# Designing a minibinder against the copper chaperone CopZ

The target is the bacterial copper chaperone CopZ.

Target sequence: MKTYKNILYTMLLIALPVLANAQKQDKSIVTCEFTVQGVCEMCEERIEEAALIKGVKMVEWDNATGVLKAVYRQDKISEKEIHEAIAAAGHTTDQVQASEESYSKLPKCCAYNDGVHKH

Starting binder sequence: NKKARLMRLLKRAAARMPPTKHATQRMYRKKIKAQAKDPKLQEKMNMFIVELHEIVDNAKGEEQFDAMVEQLADYVLEQLQDEKDLELFMKVLQ

Every structure and every effect on binding described here is computed, not measured.

## The target's loop and the adjoining strands

Round 1. What does K21R do in helix 2 of the starting binder, where K21 hydrogen-bonds to the backbone of target V56?

Prediction: A large predicted gain, and this design becomes the baseline for further edits. R21 keeps the bond to target V56, adds one to the backbone of L52 and lies against that leucine. The binder shifts, and its Q25 now touches target L52 too, while its M68 leaves target V18. Arginine's broad, flat tip can donate hydrogen bonds in several directions, which probably lets it span this loop better than lysine does.

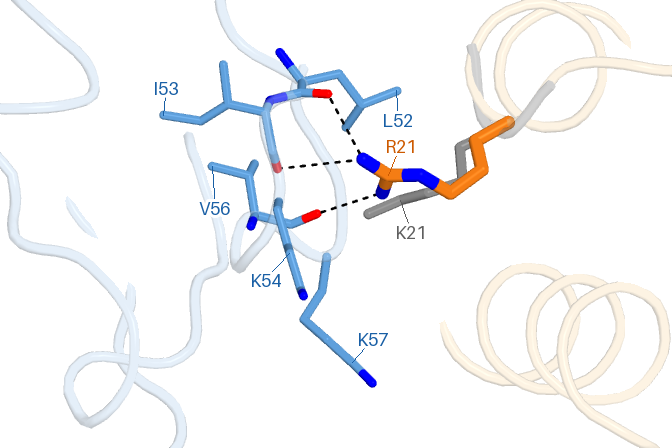
K21R beside target L52, I53, K54, V56 and K57, with the old side chain in gray, the new one in orange and the target's residues in blue. Dashes in these pictures mark polar contacts in a single prediction; the discussion ignores those that don't recur across predictions.

Round 2. Binder E43, in helix 3, only grazes target M58 and K69. Does shortening it with E43D matter?

Prediction: The edit is predicted to be tolerated, with no clear change, and the baseline keeps E43. D43 forms a salt bridge with target K69. An ion pair at the rim of an interface competes with water, which may be why this one adds so little.

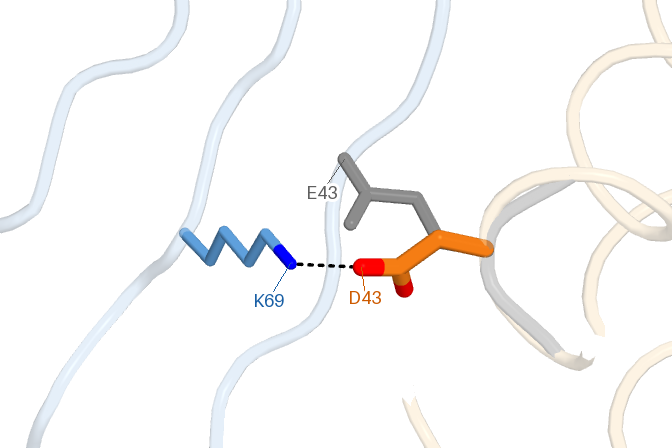
E43D near target K69, with the old binder laid onto the new pose.

Round 3. What if E43R reverses the charge of that same glutamate, which brushes target M58 and K69?

Prediction: The variant scores below the baseline and is set aside. The binder shifts, leaving R43 in faint contact with target M58 alone. Since either acid serves about equally here, a plausible cause is repulsion between the arginine and target K69.

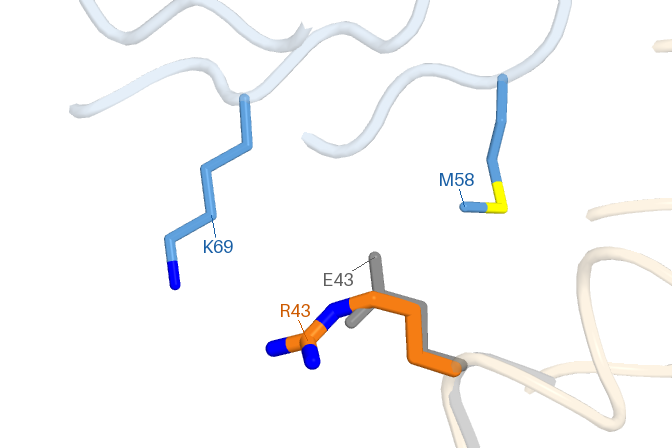
E43R with target M58 and K69.

## Around target residues K57 to E60

Round 4. Binder R29, in helix 2, forms salt bridges with target E44, E48 and E60, rests against E60 and hydrogen-bonds to the backbone of V59. How does R29E fare?

Prediction: Predicted affinity is far lower, and R29 stays. The variant cannot be placed reliably on the target, so its contacts are unknown. A glutamate would face a cluster of like charges and could not donate the backbone hydrogen bond, which probably accounts for the loss.

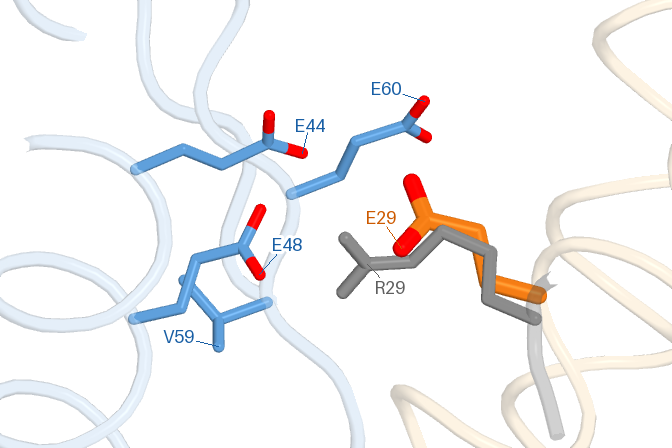
R29E among target E44, E48, V59 and E60.

Round 5. What follows from Q25K in helix 2, where the binder's glutamine touches target L52 and M58 and hydrogen-bonds to the backbone of K57 and V59?

Prediction: This edit is predicted to be severely damaging and is dropped. No dependable bound arrangement emerges. A glutamine amide both donates and accepts hydrogen bonds, a good match for the exposed edge of a strand. Lysine can only donate, and it would probably put a charge beside nonpolar side chains.

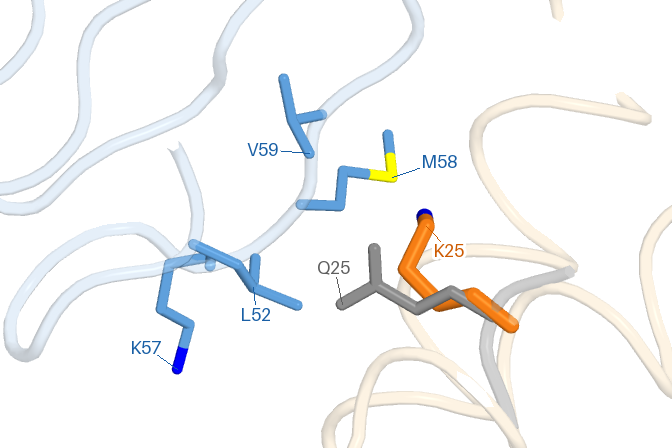
Q25K laid onto the earlier design's pose, with target L52, K57, M58 and V59.

Round 6. Binder N46, in helix 3, sits against target M58. What is the effect of an aromatic ring there, N46F?

Prediction: The design is predicted to bind much more weakly, so N46 remains. F46 still contacts target M58, but the binder moves and its R29 loses the salt bridge to target E44. The bulky ring may push the helices out of position, although these contacts alone do not explain so large a drop.

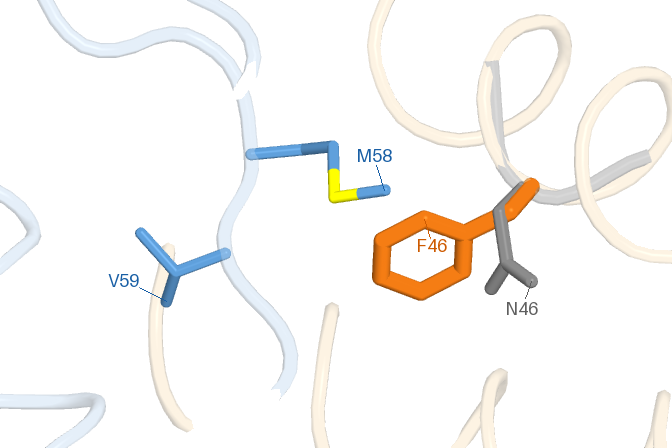
N46F next to target M58 and V59, with the old binder laid onto the new pose.

## The L52 loop and the M58 patch

Round 7. Binder R21 leans on target L52 and hydrogen-bonds to the backbone of L52 and V56. What happens with R21D?

Prediction: The result is a large predicted loss, and the edit is discarded. Where the variant would sit is uncertain. Aspartate is short and its charged side chain donates no hydrogen bonds, so it probably can neither reach nor satisfy the backbone carbonyls of the target's loop.

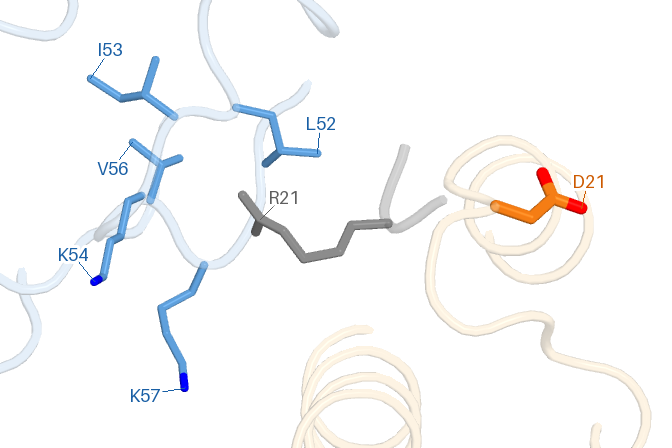
R21D laid onto the earlier design's pose, beside target L52, I53, K54, V56 and K57.

Round 8. How does the design respond to M47F in helix 3, where the binder's methionine nestles against target K57, M58 and V71?

Prediction: It scores far below the baseline, which retains M47. The modelled complex is too uncertain to show new contacts. Both side chains are nonpolar, so shape is the likelier issue: methionine can bend to follow the strand surface, while a rigid ring may not fit.

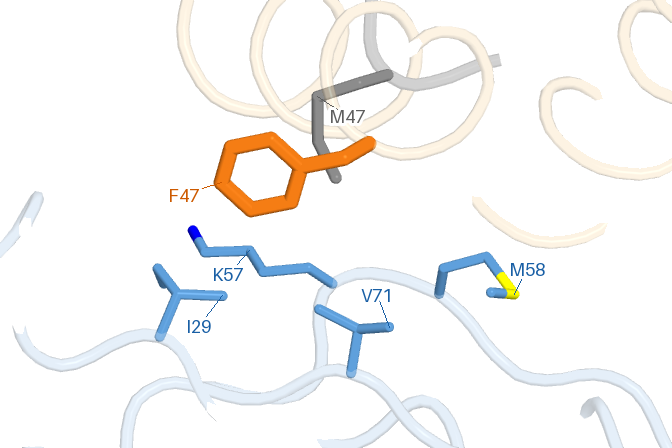
M47F with target I29, K57, M58 and V71.

Round 9. R21L puts a leucine in place of the binder arginine that touches target L52 and bonds to the backbone of L52 and V56. What comes of it?

Prediction: Predicted affinity is much lower, and R21 is kept. The variant finds no convincing position on the target. Leucine could in principle pair with target L52, but its side chain makes no hydrogen bonds. Taken with lysine and aspartate, it suggests that this position needs a long, positively charged donor.

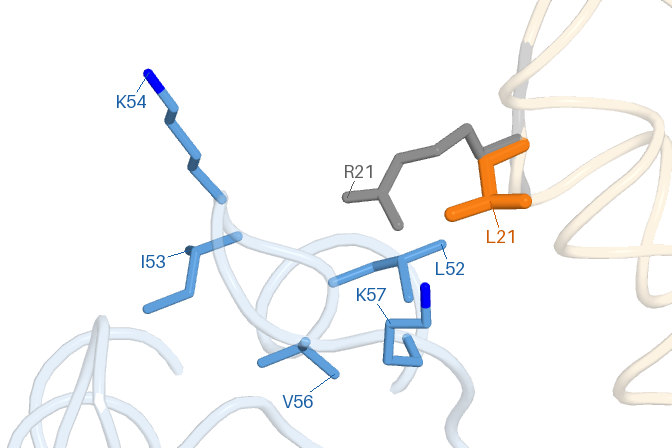
R21L laid onto the earlier design's pose, with target L52, I53, K54, V56 and K57.

## The target's glutamates and the rim of the site

Round 10. Binder R29 pairs with target E44, E48 and E60, lies against E60 and bonds to the backbone of V59. What does R29K, which keeps the charge, do?

Prediction: The swap is predicted to be highly damaging and is not adopted. It yields no trustworthy complex. Positive charge alone seems insufficient here. Arginine can engage carboxylates and a backbone carbonyl at once, an arrangement that lysine's compact amino group probably cannot reproduce.

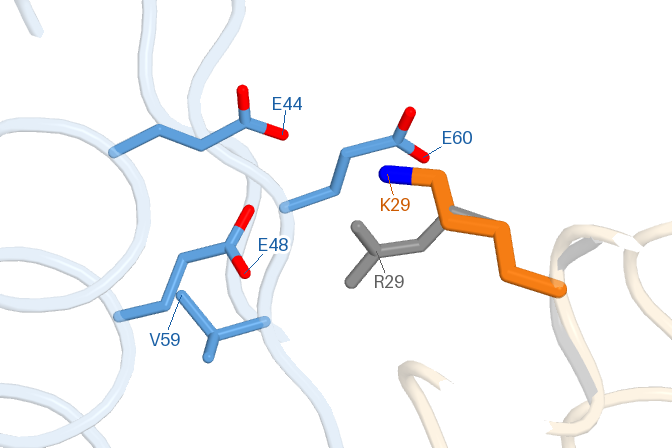
R29K laid onto the earlier design's pose, among target E44, E48, V59 and E60.

Round 11. What about E54W in helix 3, replacing a binder glutamate that forms a salt bridge with target K57?

Prediction: The variant is predicted to bind more weakly, and E54 stays. W54 makes only glancing contact with target N21, and the salt bridge is gone. The edit appears to give up a useful charge pair without finding a surface to cover the large ring.

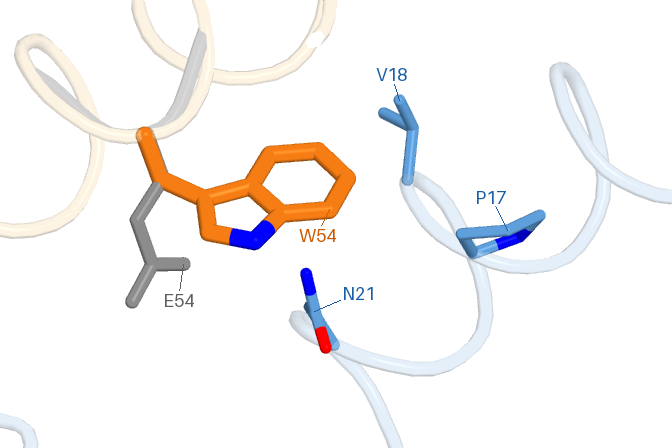
E54W near target P17, V18 and N21, with the old binder laid onto the new pose.

Round 12. Binder H22, in helix 2, contacts target E45, E48, E49 and L52 and hydrogen-bonds to E48. How does H22K compare?

Prediction: It brings a large predicted loss and leaves the baseline unchanged. No binding geometry can be assigned with confidence. The surrounding glutamates might seem to invite a lysine, so the result suggests that fit counts for more than charge here, and that a long, flexible side chain fits poorly.

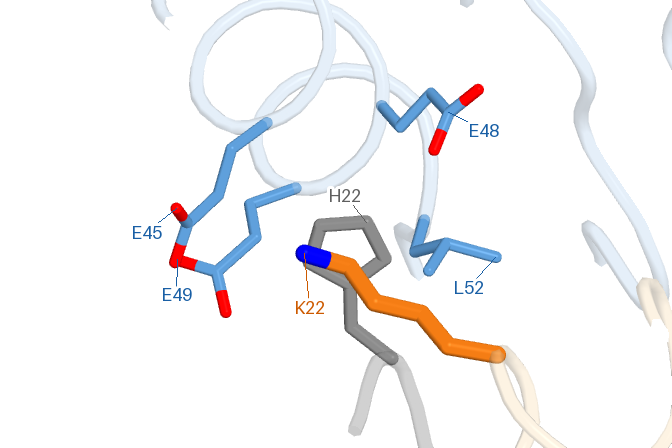
H22K with target E45, E48, E49 and L52.

Round 13. Further along helix 2, binder K33 forms a salt bridge with target E60. Does K33R make a difference?

Prediction: The variant scores about level with the baseline, so K33 is retained. R33 makes the same salt bridge with target E60. Unlike binder positions 21 and 29, this one has no backbone bond to maintain, which may be why either basic residue will do.

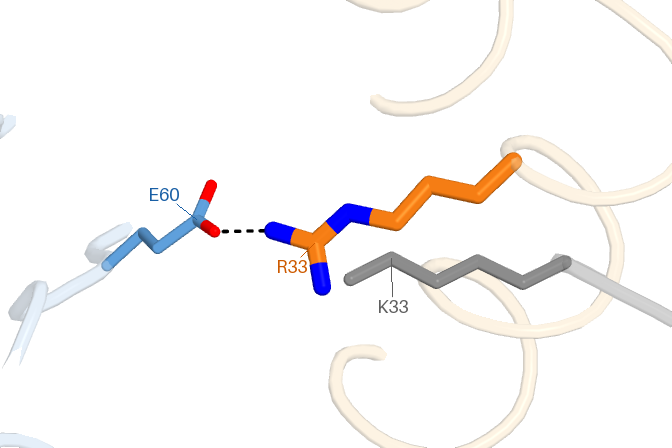
K33R beside target E60.

Round 14. H22V puts a small, branched, nonpolar residue where the binder's histidine bonds to target E48 and touches E45, E48, E49 and L52. What is the result?

Prediction: The design is predicted to bind much more tightly, and K21R+H22V becomes the baseline. V22 sits against target E48, E49 and L52 without the hydrogen bond. The binder shifts, bringing its R26 against target E44, while its R29 loses the salt bridge to that glutamate. Valine probably fits snugly between the leucine and the carbon stems of the glutamates, letting helix 2 seat better than histidine or lysine allows.

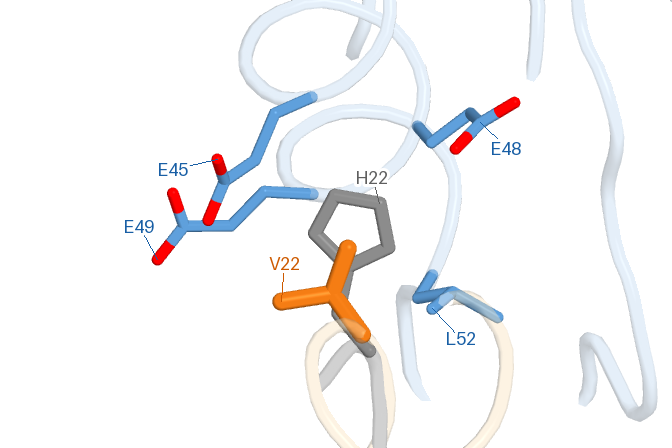
H22V with target E45, E48, E49 and L52, the old binder laid onto the new pose.

## The target's strand surface and acidic helix

Round 15. In the new baseline, binder M47 rests on target M58 and V71. What does M47Y do?

Prediction: Predicted affinity is far lower, and the methionine stays. The variant's placement is unresolved. Tyrosine fares like phenylalanine in round 8, which supports the inference that a stiff aromatic ring does not suit this surface, with or without a hydroxyl group.

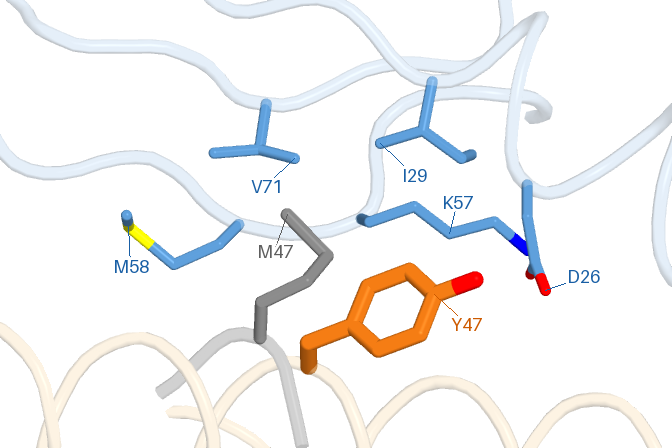
M47Y with target D26, I29, K57, M58 and V71.

Round 16. Binder R26, in helix 2, lies along target E44 and E45 and forms salt bridges with E44 and E48. What happens when R26G removes its side chain?

Prediction: The design scores far below the baseline and is not kept. It has no well-defined bound position. Glycine offers neither charge nor packing surface, and it also tends to destabilize helices. Either effect could contribute, and this edit cannot separate them.

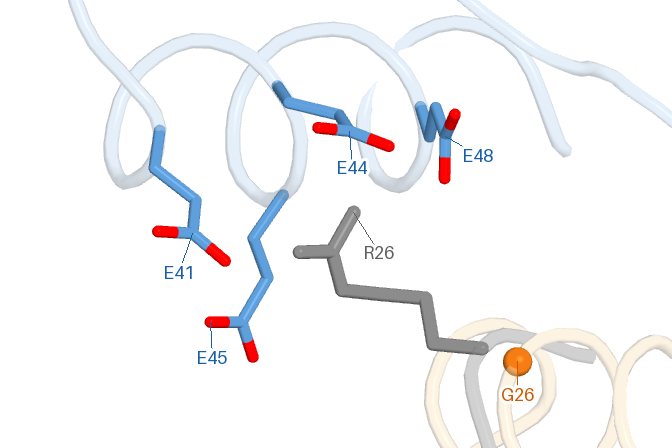
R26G facing target E41, E44, E45 and E48.

Round 17. And R26N, which puts a short polar amide in place of the binder arginine that pairs with target E44 and E48 and touches E45?

Prediction: Another large predicted loss, again without a reliable model of the complex, so R26 remains. Asparagine can form hydrogen bonds but lacks arginine's reach and charge. Lost salt bridges would explain both edits at this position, though asparagine is also a weak helix former.

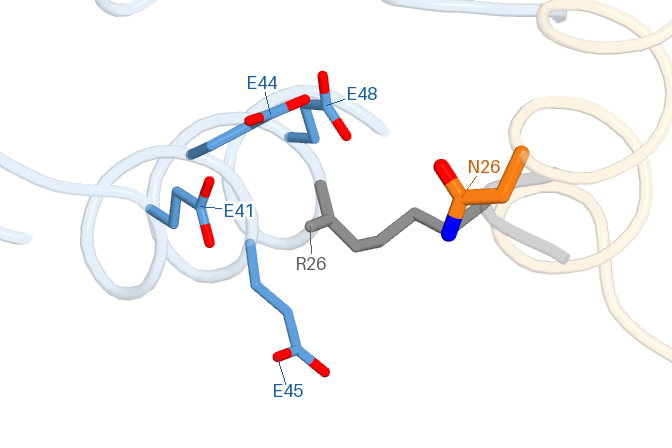
R26N facing target E41, E44, E45 and E48.

Round 18. Binder V22 touches target E48, E49 and L52. How does trimming it with V22A turn out?

Prediction: The edit is predicted to be very damaging, and V22 is kept. The alanine's contacts cannot be read with any certainty. Alanine suits helices well, so the likelier cause is lost packing: it may be too small to fill the space that valine occupies.

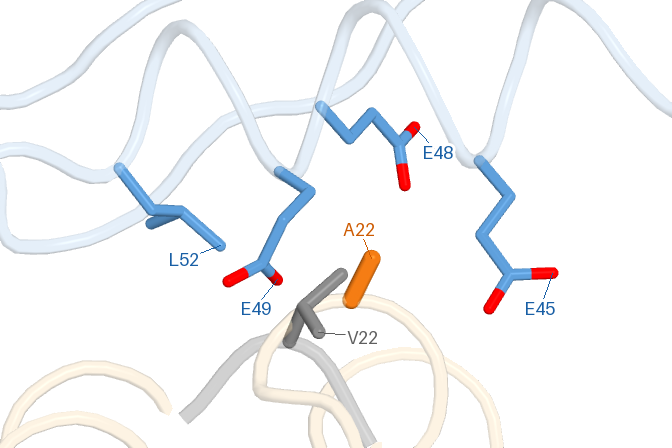
V22A with target E45, E48, E49 and L52.

Round 19. With V22 in the binder, its R29 no longer pairs with target E44, but still bridges E48 and E60, touches E60 and bonds to the backbone of V59. How does R29K fare in this setting?

Prediction: The variant is predicted to bind far more weakly, and R29 stays. As in round 10, no credible bound structure appears. The same result on both baselines suggests that arginine's value lies less in target E44 than in linking E48, E60 and the strand backbone.

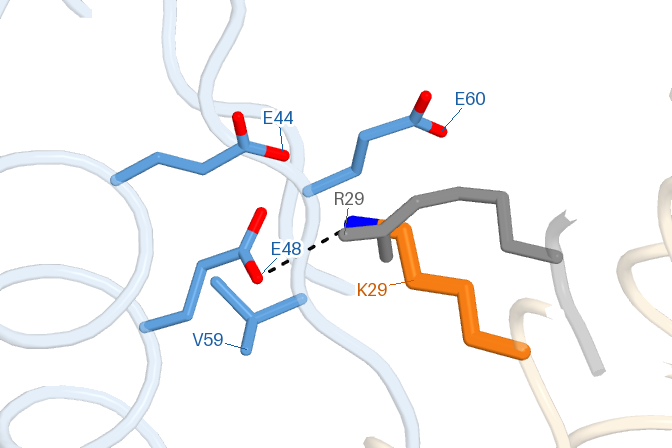
R29K among target E44, E48, V59 and E60.

## The whole interface

The best design overall is K21R+H22V. Its predicted affinity is far higher than that of the starting binder, and its interface is modelled with confidence.

Final binder sequence: NKKARLMRLLKRAAARMPPTRVATQRMYRKKIKAQAKDPKLQEKMNMFIVELHEIVDNAKGEEQFDAMVEQLADYVLEQLQDEKDLELFMKVLQ

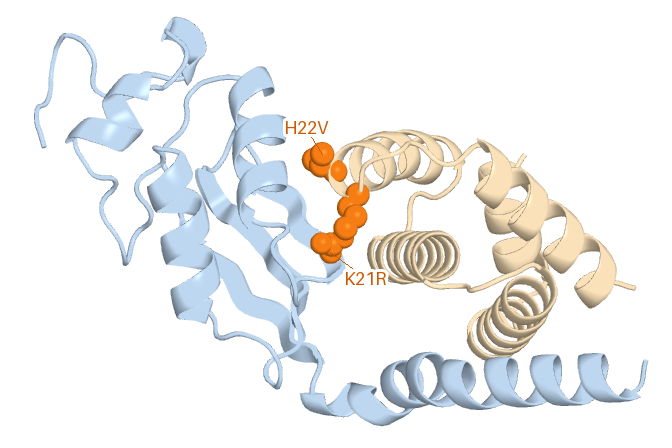
The whole final complex, with the target in pale blue, the binder in pale orange and the side chains changed by K21R+H22V as orange spheres.

The predictions favor a binder whose helix 2 carries most of the interface, combining backbone hydrogen bonds with positive charge. Binder R21 holds the target's loop at L52 and V56, and binder Q25 meets the strand backbone at K57 and V59. Arginines at binder positions 26 and 29 engage target E44, E48 and E60 between them, while position 33 accepts lysine or arginine. Position 22 favors a compact nonpolar side chain despite its acidic neighbors, with valine ahead of histidine, lysine and alanine.

In helix 3, the predictions favor a flexible methionine at binder position 47 against target M58 and V71, and a glutamate at position 54 facing target K57. Binder V50 and E51 also contact target K57, and binder Q71 in helix 4 touches target L19, but no edit tests their importance.

The changes the predictions advise against are aromatic rings at binder positions 46, 47 and 54, acids at 21 and 29, leucine at 21, short uncharged residues at 26 and arginine at 43. Lysine is disfavored at 22, 25 and 29: even on this acidic surface, positive charge appears to help only when the side chain also has the reach, shape and hydrogen bonding to match.